Scientist: The target is a BrnT family toxin from Methanomicrobia.

Target sequence: MRIKRLNWDKRNVFHIARHRITVKDVEDACSDRHIARKVRDRYLIYAETKAGRHIFIVLEKTGDNFRPITARDVSESEKKIYKKKMK

Starting binder: SLLEELEEVIEEVDQAEELNEDEKEFFYFKIFFLILRIEDELGEEEEEDEDEEVEFEFNPPPPSPSNKRFRKLNKYVQKIDDKLRELLKSQ

Structure prediction before any mutation:
């Protein structure tokens, strides 16, 4: 899935900061290789940042753009399935 | 199908005004892992000898005892997870 434009506002930036995740982390992850699944109106993304962090991202589609709703680190036990898919 | 049931759950999560952002996040992560697990365990062709045990360790759920909608949705997700486990045992 190709992600071209992300909409950021104070609320979503603040929300992901609670997980120590920055706008740059999410944008880098979405522009690089990632796993994506569309489920109804949500886009569920697994990606690895350039620093080697595995993060999960949820996007909503707003018109022609995507708005990040949340992002968090992926736990070690959760990485097992993702690593198989990323091969 | 299990995937269709998960689609219904995520839609209910999206519509549930009584869920806060952390509660919705919990369900989004759980649904995503279940989808990937279903694809891996049921969509793979064969020769899968890895343990299917990916523990869901995501951060503490919000205070769920006082939120009936959260508990109802969590039970539904758990029921889907149980169905998946039963299908894998029958193989």
């Amino acid at each position: 899935m190709r992600i071209k434009r992300l909409n950021w506002d104070k609320r979503n930036v603040f929300h992901i900061a609670r997980h120590r995740i920055t706008v740059k982390d999410v944008e880098d992850a979405c522009s690089d290789r990632h796993i994506a699944r569309k489920v109804r109106d949500r886009y569920l993304i697994y990606a690895e940042t350039k620093a080697g962090r595995h993060i999960f991202i949820v996007l909503e589609k707003t018109g022609d753009n995507f708005r990040p709703i949340t992002a968090r680190d992926v736990s070690e036990s959760e990485k097992k399935i993702y690593k198989k898919k990323m091969k | 199908s299990l995937l269709e049931e998960l689609e219904e759950v995520i839609e209910e999560v999206d519509q549930a005004e009584e869920l806060n952002e952390d509660e919705k996040e919990f369900f989004y992560f759980k649904i995503f892992f279940l989808i990937l697990r279903i694809e891996d365990e049921l969509g793979e062709e064969e020769e899968e000898d890895e343990d299917e045990e990916v523990e869901f360790e995501f951060n503490p759920p919000p205070p769920s005892p006082s939120n009936k909608r959260f508990r109802k949705l969590n039970k539904y997700v758990q029921k889907i997870d149980d169905k998946l486990r039963e299908l894998l045992k029958s193989q």

Colleague: Every structure and binding effect here is computed, and none is measured.

Scientist: Step 1 changes the binder's E to W at position 7 and F to N at 58. E7 forms a salt bridge with target R40, and F58 rests against target R72. What happens?

Colleague: The predicted effect is negative. W7 meets target V39 instead, and N58 has no lasting partner. Either lost interaction could be responsible.

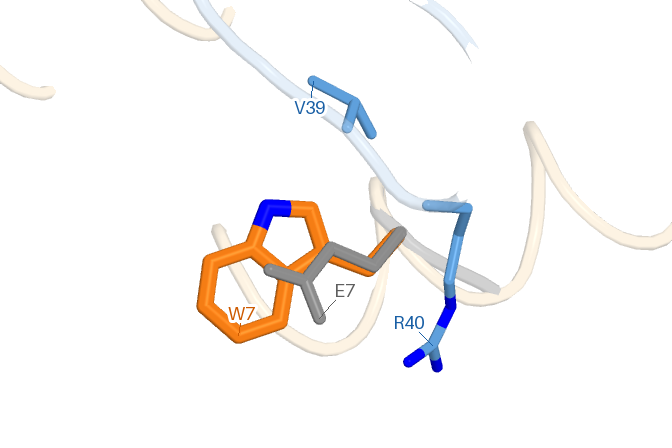
E to W at position 7 near target V39 and R40, with the old side chain gray, the new one orange and target residues blue. Only one of the repeated predictions is pictured each time, with dashes for its possible hydrogen bonds; the text follows the consensus of the predictions, so the two can differ.

Scientist: Step 2 is F to L at 32 and D to L at 40. F32, in the second helix, touches target R37, L44, I45, Y46, F56 and Y82, while D40 pairs with target K84.

Colleague: This is superior by the score and becomes the running best. L32 keeps R37, L44, F56 and Y82, L40 lies against target I81 and K85, and binder Y28 and I31 reach target L44. The helix may settle better onto this hydrophobic surface, though neither substitution can be credited alone.

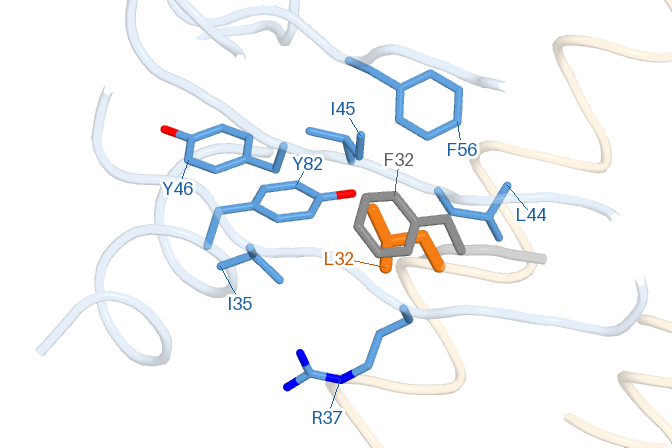
F to L at 32, with target R37, L44, F56 and Y82.

Scientist: Step 3 tries E to W at 39 and P to K at 60. E39 has salt bridges to target R37 and K85, and P60, in a loop, touches target E78.

Colleague: It is far inferior by the score. The binder moves, W39 meets target I35, and K60 sits near target R18. Lost salt bridges and repulsion between positive charges probably both contribute.

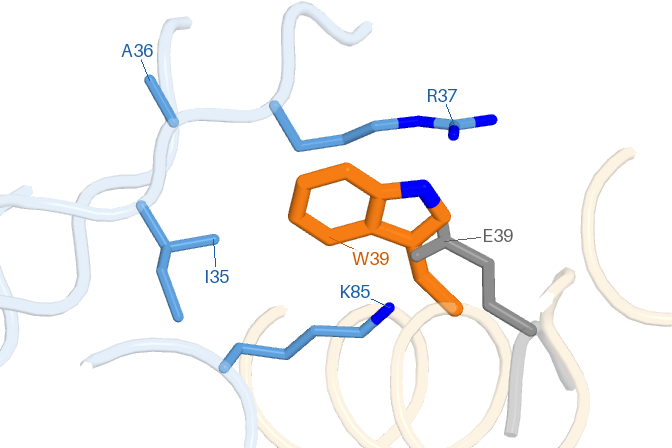
E to W at 39, with target I35, R37 and K85.

Scientist: What about step 4, I to S at 10 and E to Q at 11? In the first helix, I10 touches target V39, R40, R42 and L44, and E11 pairs with R40.

Colleague: The pair has a negative predicted effect. S10 reaches only V39, and Q11 offers R40 a hydrogen bond without a charge. Both packing and electrostatic attraction likely suffer.

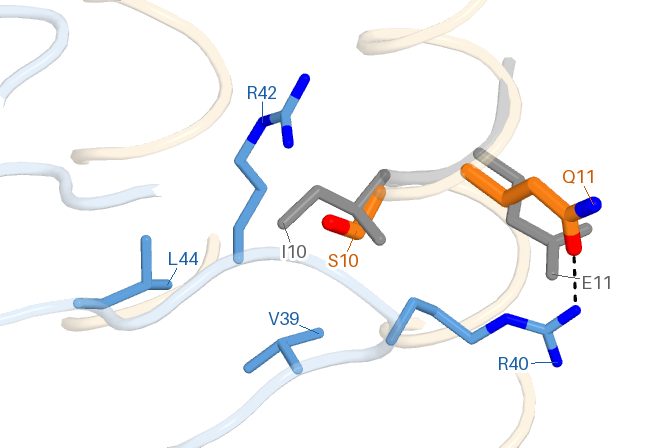
I to S at 10 and E to Q at 11, with target V39, R40, R42 and L44.

Scientist: Step 5 takes I to W at 10, in that same patch, and E to H at 57, a loop residue that grazes target S77 and E78.

Colleague: By the score, it is inferior to the running best. H57 gains target S75 and a backbone hydrogen bond to E78, but W10 keeps only V39 and R42, and the binder shifts. Tryptophan may fit the patch poorly.

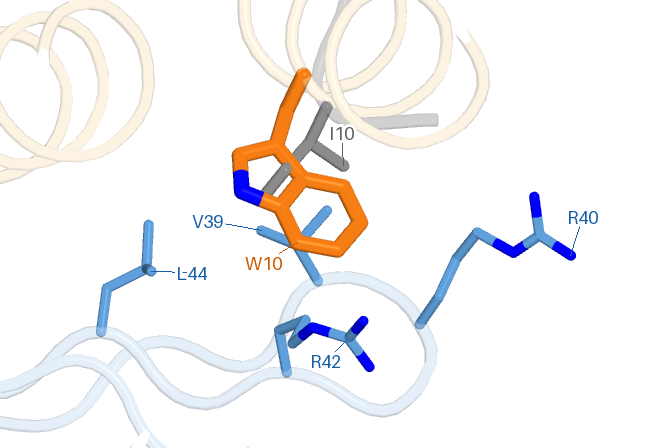
I to W at 10, with target V39, R40, R42 and L44.

Scientist: Step 6 is E to L at 45, in a loop that just brushes target K85.

Colleague: The predicted effect is strongly negative. L45 makes no consistent contact, and farther away binder E25 loses its salt bridge to target R72. The local contacts don't explain so large a drop.

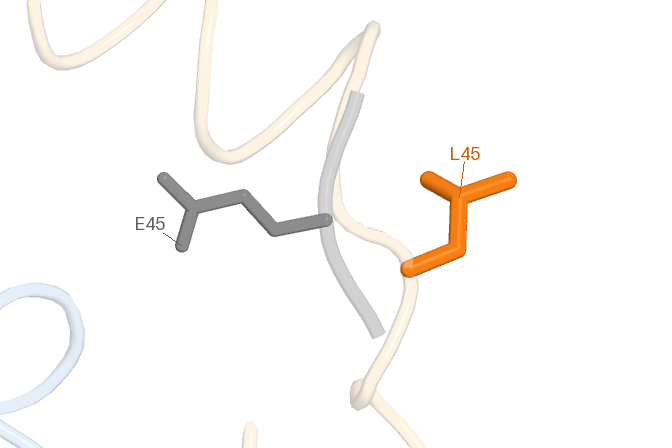
E to L at 45, with the old binder laid onto the new pose and no target residue close enough to draw.

Scientist: And step 7, D to G at 14? D14 forms a salt bridge with target R42.

Colleague: That variant is inferior by the score. G14 hardly reaches R42. Glycine removes the charge pair and may also loosen the first helix.

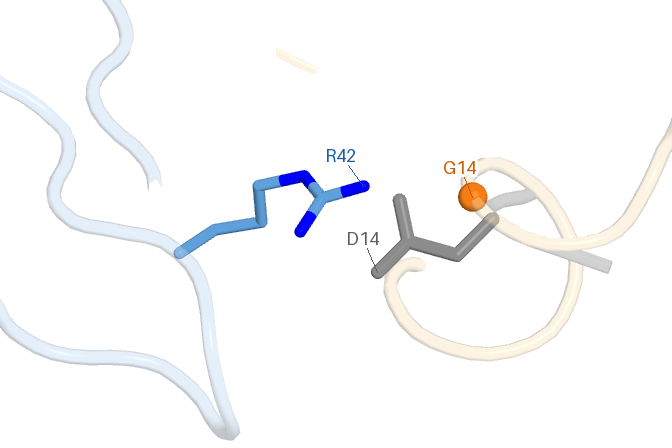
D to G at 14, with target R42.

Scientist: Step 8 is Y to E at 28. Y28 hydrogen-bonds to target R42 and lies against R42, L44, F56 and V58.

Colleague: Here the predicted effect is large and negative. E28 pairs with R42, but the hydrophobic contacts vanish and the binder is displaced. A salt bridge apparently cannot replace a ring covering these strands.

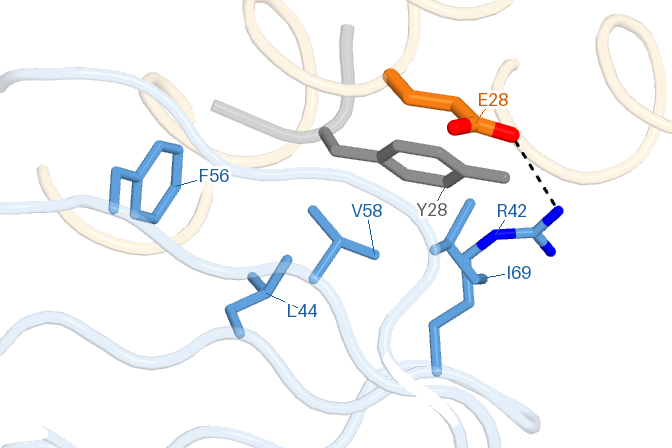
Y to E at 28, with target R42, L44, F56 and V58.

Scientist: Step 9 is E to D at 25. E25 hydrogen-bonds to target H19 and T70 and pairs with R72.

Colleague: The score is essentially unchanged, so the running best stays. D25 keeps T70 and bonds to target H15, while losing H19 and R72. This polar area seems to accommodate either acid.

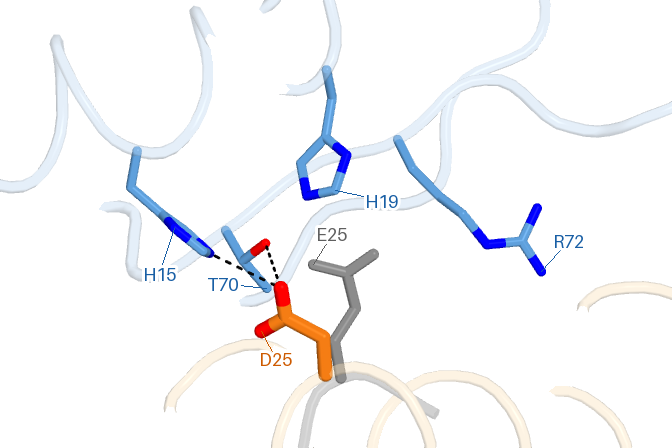
E to D at 25, with target H15, H19, T70 and R72.

Scientist: Step 10 changes L to I at 36, which sits among target I35, R37, I81, Y82 and K85.

Colleague: The predicted effect is positive, and I36 joins the running best. It keeps all those neighbors except I35. Its branching may fit better, but the contacts show no clear reason.

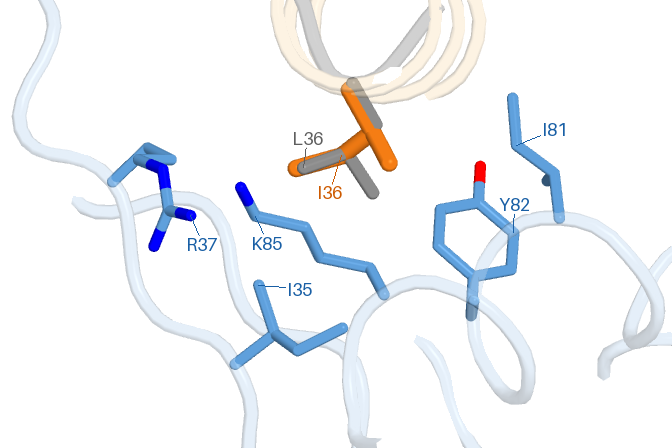
L to I at 36, with target I35, R37, I81, Y82 and K85.

Scientist: Step 11 is I to M at 35. The binder's I35 leans on target R37.

Colleague: Methionine is inferior by the score. It adds target V39, but binder E7 and E11 lose packing against target R40, and I10 loses target L44. The longer side chain may disturb the first helix's seating.

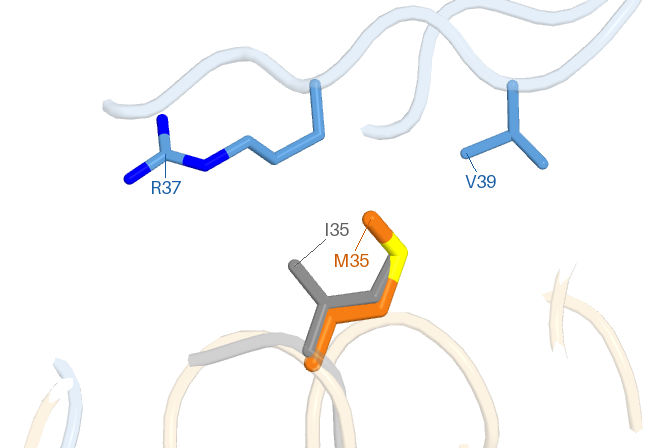
I to M at binder position 35, with target R37 and V39.

Scientist: Step 12 combines E to L at 25 with L to V at 32. E25 touches target H19, T70 and R72, and L32 touches target R37, L44, F56 and Y82.

Colleague: The result is far inferior by the score, and the binder cannot be placed reliably. Leucine cannot make E25's hydrogen bonds, and valine may be too short, but these are guesses without a dependable structure.

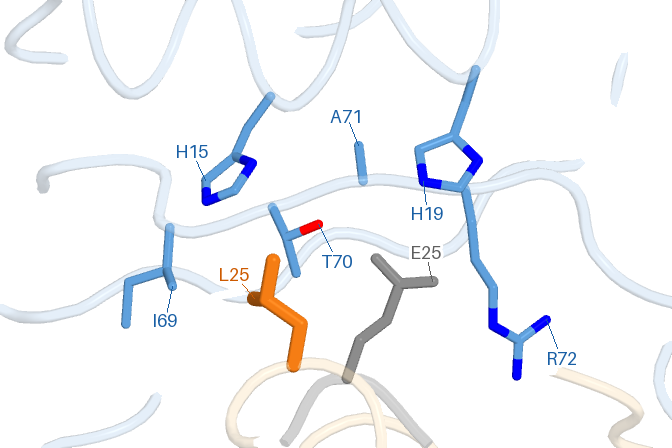
E to L at 25, with target H15, H19, T70 and R72.

Scientist: Step 13 is L to E at 32, with those same neighbors, and I to A at 35, which touches target R37.

Colleague: It has a strongly negative predicted effect, again with no trustworthy placement. Burying a charge beside target L44 and F56 is plausibly costly, and alanine may give up useful packing.

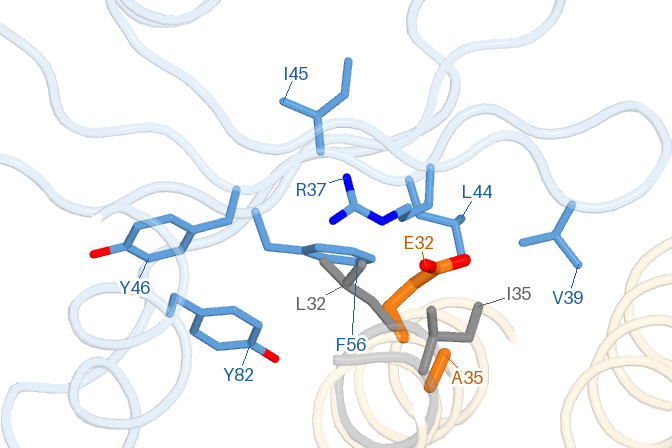
L to E at 32 and I to A at 35, laid onto the earlier design's pose, with target R37, L44, F56 and Y82.

Scientist: How does step 14 fare, F to I at 33? F33 touches target I81.

Colleague: By the score, it is much inferior. I33 meets target E78 and Y82 instead, and binder I36 loses target R37. The ring may help seat this stretch against the target's C-terminal helix.

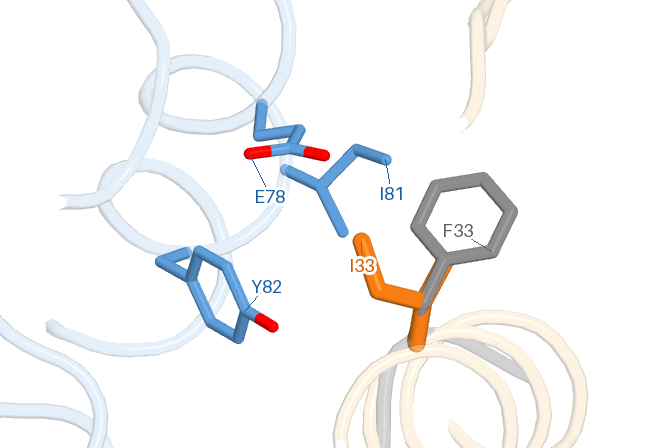
F to I at 33, with target E78, I81 and Y82.

Scientist: Step 15 is I to F at 10 and E to N at 57. I10 contacts target V39, R40, R42 and L44, and E57 skims target S77 and E78.

Colleague: The predicted effect is negative. Both new residues keep the old neighbors, but binder Y28 loses its hold on target R42. Extra bulk at 10 may interfere, although every substitution there comes with a second one.

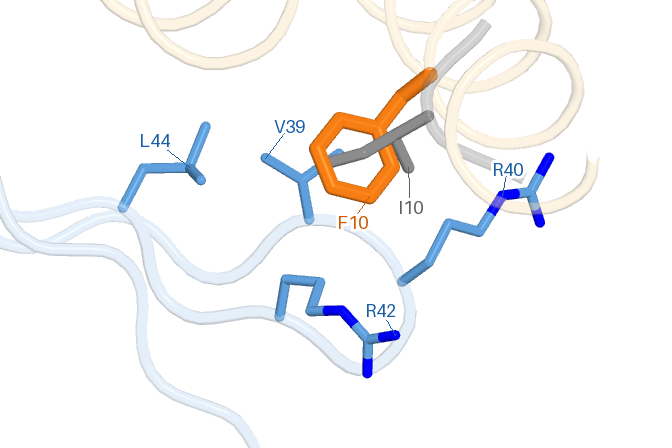
I to F at 10, with target V39, R40, R42 and L44.

Scientist: Step 16 is F to L at 33 and L to Y at 40. Both touch target I81, and L40 also meets target K84 and K85.

Colleague: This pair is far inferior by the score. L33 turns to target F56, and Y40 keeps only K85. Losing cover over I81 is a likely cause, consistent with step 14.

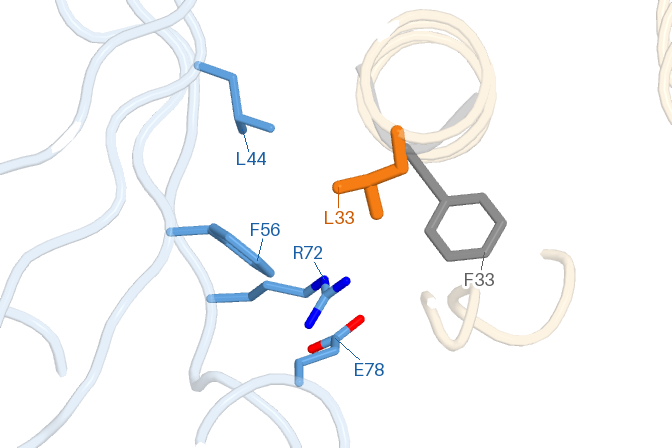
F to L at 33, with the old binder laid onto the new pose, near target L44, F56, R72 and E78.

Scientist: Step 17 is F to R at 29 and V to A at 54. F29 touches target F56, R72, V74, E78 and Y82, while V54 has no persistent target partner.

Colleague: Together they have a positive predicted effect and enter the running best. R29 stays against F56 and R72 and forms a salt bridge with E78, while binder E25 regains its bridge to R72. These pairs may offset the like charges of R29 and R72. A54 makes no stable contact, but its contribution is not isolated.

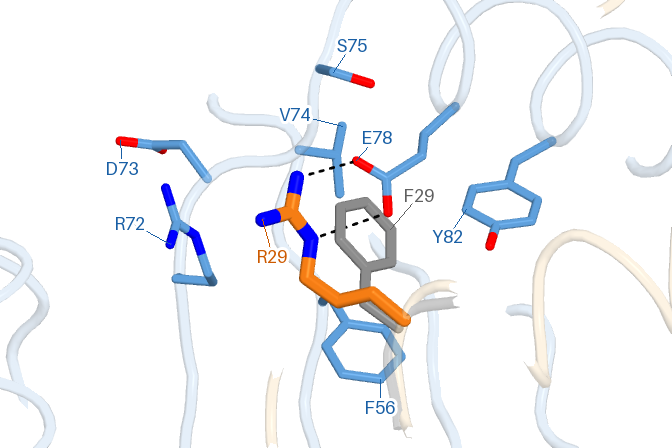
F to R at 29, with target F56, R72, V74, E78 and Y82.

Scientist: Step 18 is E to A at 7, where E7 pairs with target R40.

Colleague: The predicted effect is about neutral, and E7 stays. A7 still touches R40, and binder E4 forms a salt bridge with it, perhaps compensating. So losing E7's charge may not explain step 1.

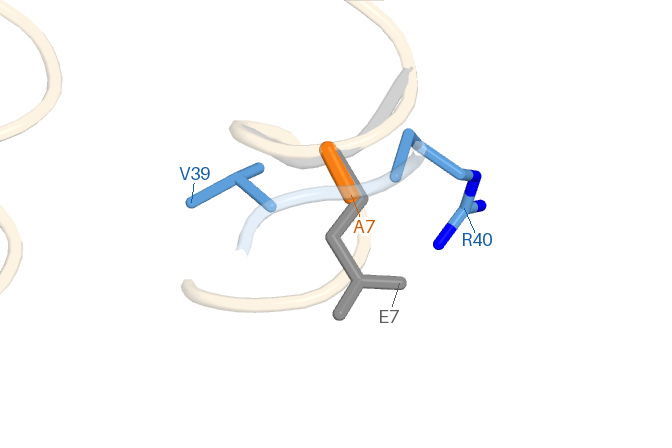
E to A at 7, with target V39 and R40.

Scientist: Which design is best overall?

Colleague: The one from step 17, carrying R29, L32, I36, L40 and A54. It is far superior to the start by the score, with a confidently predicted interface.

Final binder: SLLEELEEVIEEVDQAEELNEDEKEFFYRKILFLIIRIELELGEEEEEDEDEEAEFEFNPPPPSPSNKRFRKLNKYVQKIDDKLRELLKSQ

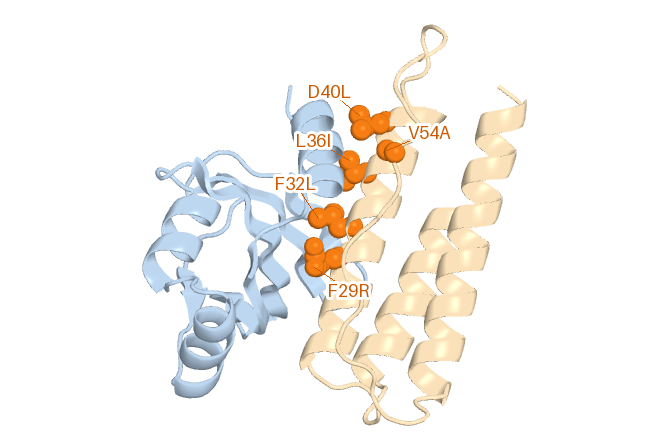
The final complex, with the target pale blue, the binder pale orange and side chains that differ from the start as orange spheres.

Scientist: What does this target want from a binder?

Colleague: The predictions favor a hydrophobic center carried mostly by the second helix. Binder Y28 and L32 cover target L44 and F56, while F33, I36 and L40 cover target I81. Isoleucine is favored at 10, 35 and 36, though the evidence at 10, 29, 32 and 40 comes only from paired substitutions.

Around that center, they favor complementary polar groups: acids at binder 11, 14 and 39 for target R40, R42 and R37, either acid at 25 near target T70, and arginine at 29 for target E78. Position 7 tolerates alanine, whereas E45 is worth keeping for reasons that remain unclear.

They disfavor acids at 28 or 32, giving up the ring at 33, very small or bulky residues at 10, and a positive charge near target R18.